# Nanobody substitutions against an aldolase

The target was the aldolase from Alphaproteobacteria bacterium MarineAlpha5_Bin9.

Target sequence, possibly a single domain: MNTFDERKKGFEAKYINDQESEFKIRAKRNKLIGLWAAEIIKPSNVDEYVKQVRLSDLEEPGDEDIIKKLLDDFENSSQKISRNVIEEKLIELENLASEEFFNKKNN

Starting nanobody, numbered sequentially along the chain: QVQLVESGGGLVQPGRSLRLSCAASGYIGSFTAMAWYRQAPGKQRELVASIILAVYTDYADSVKGRFTISRDNGKNTVYLQMNSLKPEDTAVYYCNVRLKDYWGQGTQVTVSS

Backbone model:
Amino acid sequence: MNTFDERKKGFEAKYINDQESEFKIRAKRNKLIGLWAAEIIKPSNVDEYVKQVRLSDLEEPGDEDIIKKLLDDFENSSQKISRNVIEEKLIELENLASEEFFNKKNN
Amino acid sequence: QVQLVESGGGLVQPGRSLRLSCAASGYIGSFTAMAWYRQAPGKQRELVASIILAVYTDYADSVKGRFTISRDNGKNTVYLQMNSLKPEDTAVYYCNVRLKDYWGQGTQVTVSS
Repeated sequence: MNTFDERKKGFEAKYINDQESEFKIRAKRNKLIGLWAAEIIKPSNVDEYVKQVRLSDLEEPGDEDIIKKLLDDFENSSQKISRNVIEEKLIELENLASEEFFNKKNN
Repeated sequence: QVQLVESGGGLVQPGRSLRLSCAASGYIGSFTAMAWYRQAPGKQRELVASIILAVYTDYADSVKGRFTISRDNGKNTVYLQMNSLKPEDTAVYYCNVRLKDYWGQGTQVTVSS
């Protein structure tokens, strides 16, 4: 394997590892926001509800689709939860997911 | 104004159990994540256990399998069940709301024969 191939593999491994971290943190955040919403909505099948929340985040970058889903779900359940509350919770849960991921990885 | 009050500490013999409680007042909603820290004399405060919502728990390696953090769904009361206590568990135990600067006054746990 020549020097160019060795550098390429090292660069790709680092890049893949960074993407894996972001994916795992976002996946945990989405599960947590689904669980938070389920505590409020009390769906008949919590696991299926959380799965649907996670699926809502598979489109374009950003959080608009998951925020819209949660807004609709809260309204359909007659819950008075504002967009600002959802946004603050997403930030909070992402910070918690990130903190626990990197604390475990460094320890 | 938010206040956290720990209770349940005391003096116990090695191998025994204690259950700590932390109750929050002055807040209507539910905190997302709560934790227990401890500080022994001359040492830095360390994380013992944390819980996100009522389901995601994490523990310091030194207490895994012996301590259990729990809380009621949607409530701001958190518990720490401490089994098989050792002298090295001696410390002041503090309740904390994670990502916020809300701390209790602490409760002393002393494990000694």

All structures and binding effects here were computed rather than measured, and would need experiments to confirm them.

## CDR2 and the target's K28 to E39 stretch

Our calculations indicated that the binder substitution L53Y strongly disfavored complex formation. L53 had rested against target L35 and W36, whereas the mutant could not be placed reliably on the target. A bulky ring with a polar tip may fit this hydrophobic patch poorly. The starting design remained the parent sequence.

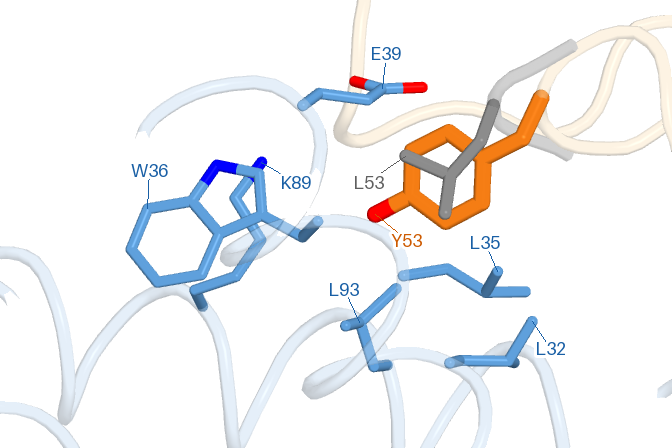
L53Y near target L32, L35, W36 and E39, with the old side chain in gray, the new one in orange and target residues in blue. Dashes in these pictures mark polar contacts in a single prediction; the description keeps to bonds found in a majority of the models.

In the Y56R mutant, the binder's predicted hold on the target was far weaker. Y56 had lain across target K28, K31, L32 and L35 and hydrogen-bonded to K31. Arginine gave no dependable binding geometry, plausibly because it brought a positive charge up to the lysines.

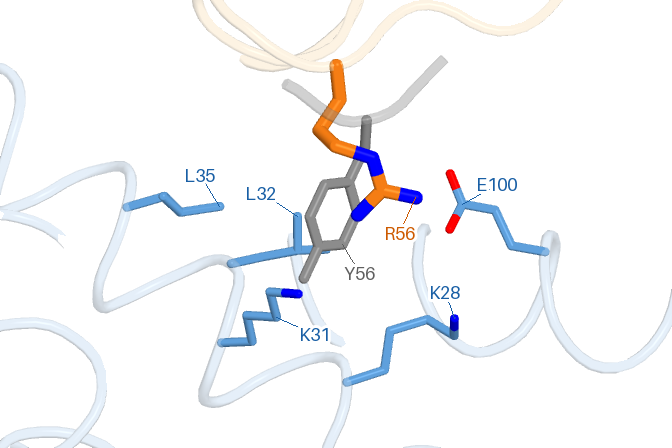
Y56R beside target K28, K31, L32 and L35.

For L53I, modelled binding was about on par with that of the parent sequence. Isoleucine kept the packing against target L35 and W36 and also reached E39. The binder's A54 backbone gained a hydrogen bond to target E39 and its D58 a salt bridge to target K104, while its Y56 stopped packing against target K31. Either aliphatic side chain seemed acceptable, and L53 stayed.

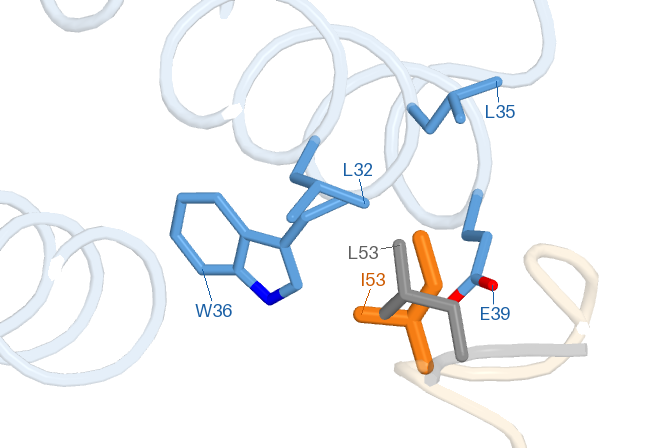
L53I with target L32, L35, W36 and E39.

## CDR3 and CDR1 around target L96

With R98M applied in CDR3, predicted binding was enhanced. Arginine had leaned on target L96 and formed a salt bridge with E99; methionine gave up the bridge and packed against both. Binder S50 gained a hydrogen bond to target E100, and binder D58 paired with target K104, although binder K64 also came near that lysine. A flexible, uncharged chain may suit the surface around L96 better. R98M entered the parent sequence.

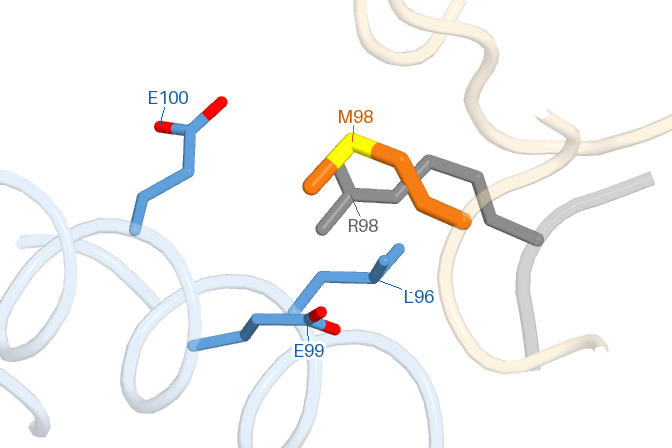
R98M facing target L96, E99 and E100.

The computed effect of the neighboring substitution L99N was unfavorable. Leucine had covered target N95, L96 and E99, but asparagine met only N95 and L96, and binder L53 lost touch with target L35. The polar amide probably made a poorer packing surface, and leucine was retained.

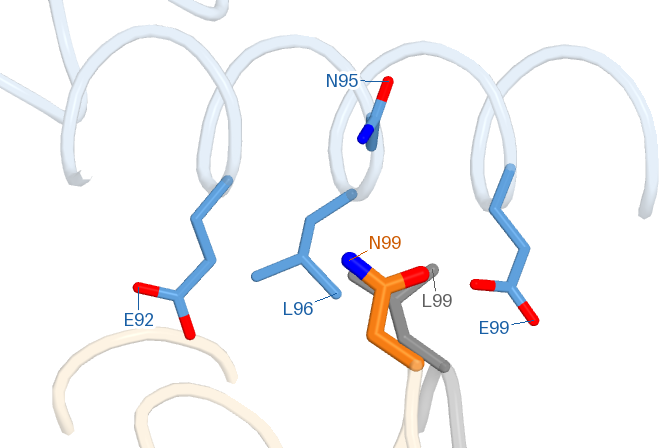
L99N alongside target E92, N95, L96 and E99.

In CDR1, T32P pushed predicted binding sharply downward. In the starting design, threonine had hydrogen-bonded to target K89 and E92 and nestled against E92 and L96. No trustworthy complex emerged for the mutant. Proline lacks both a hydroxyl and a backbone NH and restricts the loop's shape, any of which could have mattered.

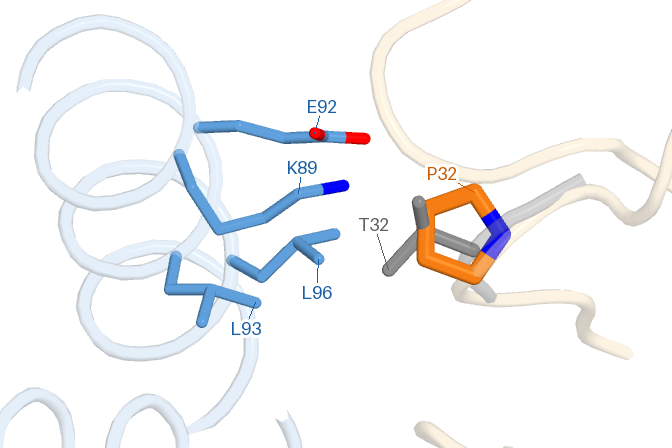
T32P near target K89, E92, L93 and L96.

Our calculations indicated that A33G, also in CDR1, strongly favored complex formation. Alanine had pressed against target L96, which glycine only grazed. The gains lay elsewhere: binder L47 met target K104, binder S50 packed against target E100, and the binder's Y59 backbone hydrogen-bonded to K104, though binder M98 lost contact with target E99. Removing the methyl group may have let the nanobody settle more closely along the helix. A33G joined R98M in the parent sequence.

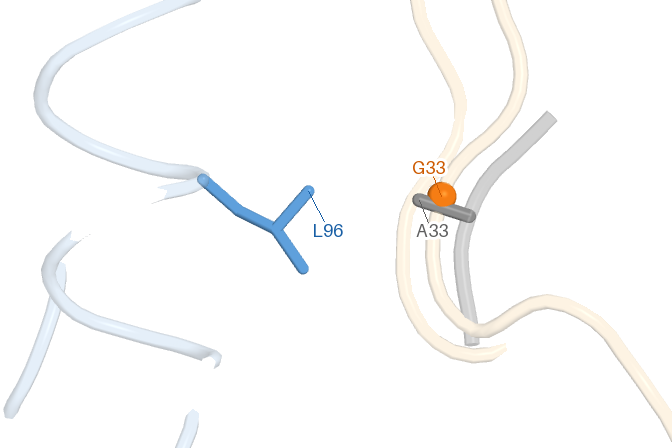
A33G next to target L96.

In the M98R mutant, which restored the original CDR3 residue, the binder's computed hold was much weaker. The salt bridge to target E99 returned, as did the hydrogen bond from binder T32 to target K89. However, framework Y37 lost its hydrogen bond to target N103, and framework L47 parted from target N103 and K104. The charge pair apparently could not make up for those framework contacts, so M98 stayed.

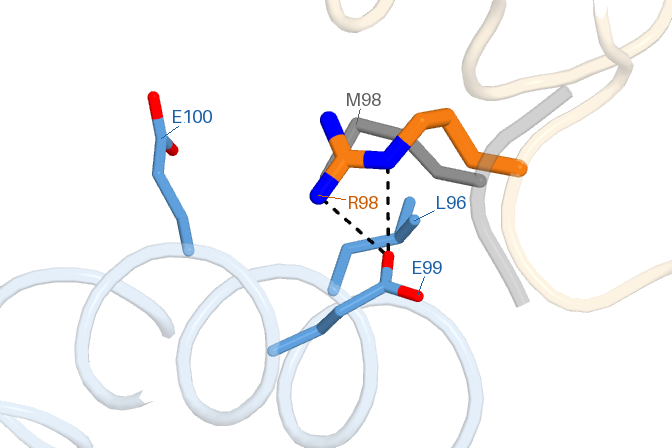
M98R with target L96, E99 and E100.

## CDR2 between the target's helices

For I52R, modelled binding was far weaker than that of the parent sequence. Binder I52 had spanned target L32 and L96, linking the two helical stretches of the site. The mutant's position on the target was left uncertain, probably because a long, charged side chain is costly to bury between leucines.

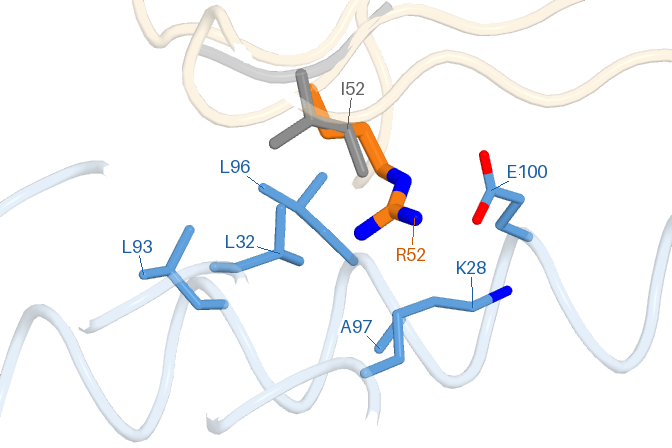
I52R laid onto the earlier design's pose, among target K28, L32, L93, L96 and E100.

With D58F applied, binding was expected to be reduced. Binder D58 had formed salt bridges with target K28 and K104, despite lying near the like-charged E100. Phenylalanine touched only E100, and binder L47, S50 and V55 lost their packing against target K104, E100 and L35, respectively. Pairing with the lysines seemed to be worth more than relief from the nearby negative charge, and D58 was kept.

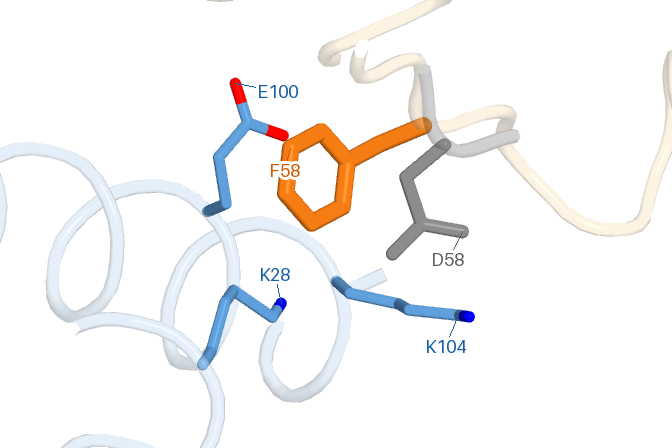
D58F near target K28, E100 and K104.

## Side chains along both target helices

The predicted effect of L99Y in CDR3 was highly unfavorable. Leucine had packed against target N95, L96 and E99, with its backbone hydrogen-bonded to E99. Tyrosine kept N95 and L96 and reached E92, but let go of E99. Despite some gains elsewhere, the binder also lost contacts from V55 to target L35, D58 to target E100 and Y59 to target K104. The ring may have been too large to preserve the fit.

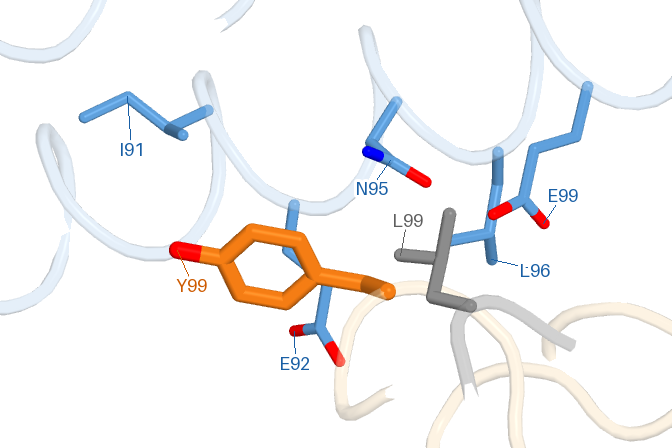
L99Y alongside target I91, E92, N95, L96 and E99.

One position earlier, M98W drove computed binding steeply downward. Methionine had touched only target L96, while tryptophan also reached E99 and E100. The nanobody shifted, however, losing the hydrogen bonds from its Y37 to target N103 and its S50 to target E100, along with the packing of its L47 against target K104. The indole appeared to gain local contact at the expense of the wider interface.

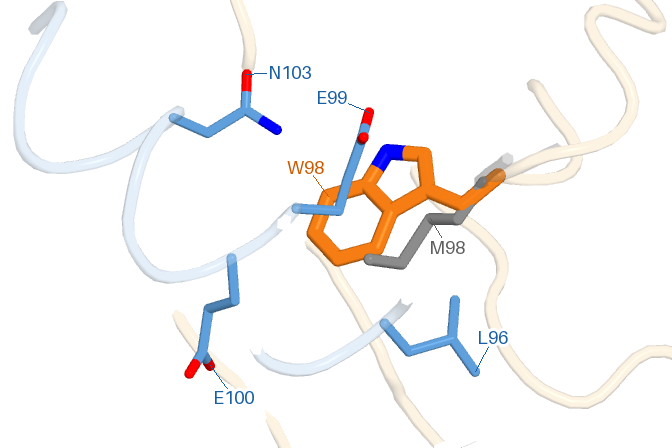
M98W facing target L96, E99, E100 and N103.

Our calculations indicated that Y56F in CDR2 greatly disfavored complex formation. Phenylalanine still lay against target K28, K31 and L32, but both it and binder V55 lost contact with target L35. The hydroxyl may have suited the lysine-rich surroundings, although Y56 made no hydrogen bond to the target in this parent sequence. The contacts did not fully explain so large a drop.

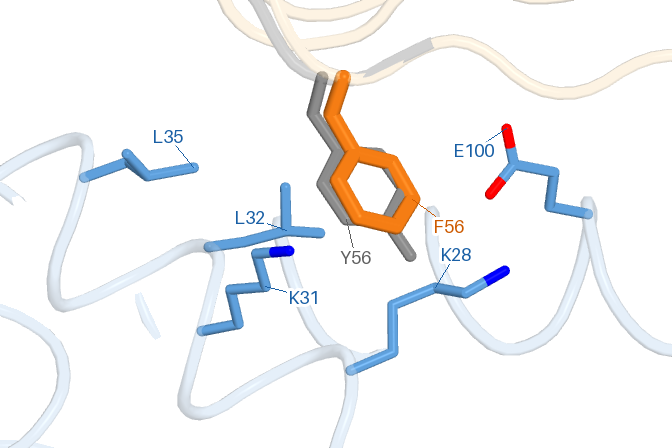
Y56F beside target K28, K31, L32 and L35.

In the CDR3 mutant M98S, the binder's modelled hold on the target was far weaker. Methionine had rested on target L96, and with serine no convincing arrangement of the complex was found. Serine was probably too short and polar to cover the leucine. Together with arginine and tryptophan, this suggested a need for a nonpolar chain of moderate bulk.

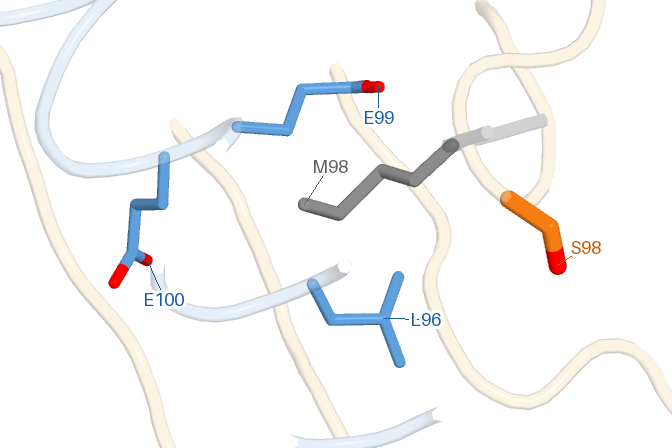
M98S laid onto the earlier design's pose, with target L96, E99 and E100.

For I52V in CDR2, predicted binding fell far below that of the parent sequence. Valine kept contact with target L32 but no longer reached L96, and binder L47 came away from target K104. Valine is only one carbon smaller, so hydrophobic character alone seemed insufficient without the length to touch both leucines.

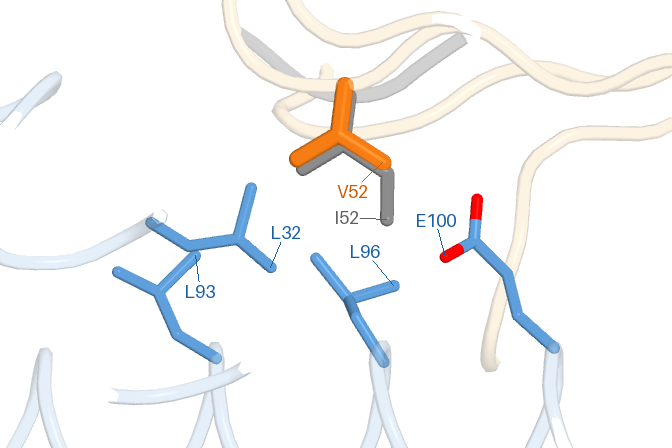
I52V among target L32, L93, L96 and E100.

With L99F applied in CDR3, computed binding was greatly reduced. The backbone hydrogen bond to target E99 survived, but the ring packed only against N95, giving up leucine's packing with L96 and E99. Binder Y37 gained contacts with target E99 and N103, while binder V55 lost target L35. As phenylalanine and tyrosine both fared badly, the ring was a likelier cause than the hydroxyl.

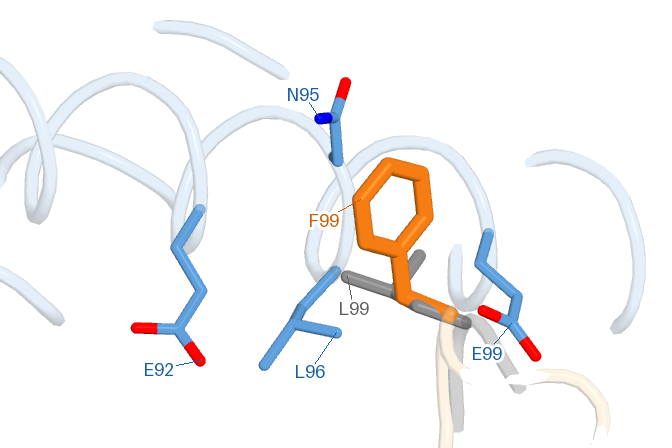
L99F near target E92, N95, L96 and E99.

The modelled effect of L99S was unfavorable. Serine kept the backbone hydrogen bond to target E99 and bonded to it through the side chain as well, but leucine's packing against N95, L96 and E99 was gone. The added bond apparently did not replace that packing. Like asparagine, serine cost less than the aromatic residues, and the parent sequence still carried only A33G and R98M.

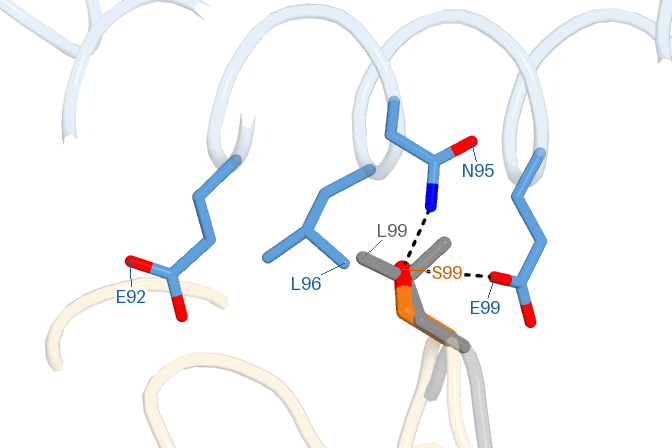
L99S with target E92, N95, L96 and E99.

In CDR2, Y56D pushed predicted binding upward. Where tyrosine had simply lain against target K28 and K31, aspartate formed salt bridges with them, and it still touched L32 and L35. Binder Y37 moved its hydrogen bond from target N103 to E99 while packing against N103. Binder L47 gained a backbone-to-backbone hydrogen bond with N103, and binder Y59 lost its bond to target K104. Attraction to the lysines probably outweighed the nearness of target E100, consistent with the opposite result for arginine. Y56D was carried forward.

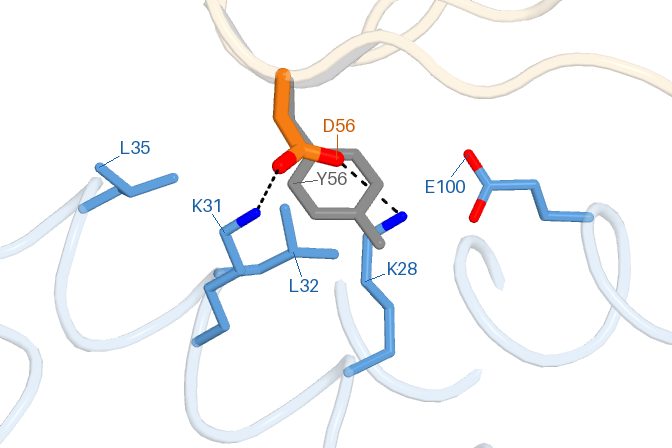
Y56D beside target K28, K31, L32, L35 and E100.

## The whole interface

The best design combined A33G, Y56D and R98M. It was predicted to bind far better than the starting nanobody, and its interface was modelled with confidence.

Final sequence: QVQLVESGGGLVQPGRSLRLSCAASGYIGSFTGMAWYRQAPGKQRELVASIILAVDTDYADSVKGRFTISRDNGKNTVYLQMNSLKPEDTAVYYCNVMLKDYWGQGTQVTVSS

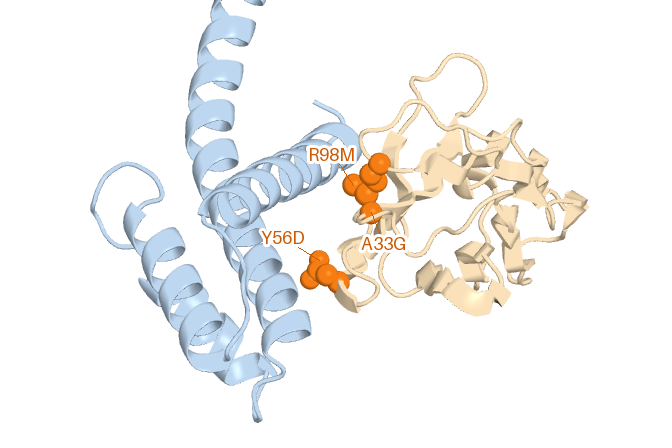
The final complex, with the target in pale blue, the binder in pale orange and the side chains that differ from the start as orange spheres.

The predictions favored a closely fitted nonpolar center over target L32, L35, W36 and L96. On the binder, that meant isoleucine at 52 to span the helices, leucine or isoleucine at 53, methionine at 98 and leucine at 99, with glycine at 33 apparently leaving room for a close approach.

Around that center, they favored aspartates at binder 56 and 58, facing target K28, K31 and K104, and threonine at binder 32, hydrogen-bonded to target E92. Binder Y37, E46, L47 and S50 extended the interface along target E99 to N106, though these positions were never varied.

The calculations argued against arginine at binder 52, 56 or 98, proline at 32, and shorter or more polar replacements at 52, 98 or 99. They also disfavored every aromatic substitution tried, at 53, 56, 58, 98 and 99. An added salt bridge or hydrogen bond was no guarantee of better predicted binding when packing was lost with it.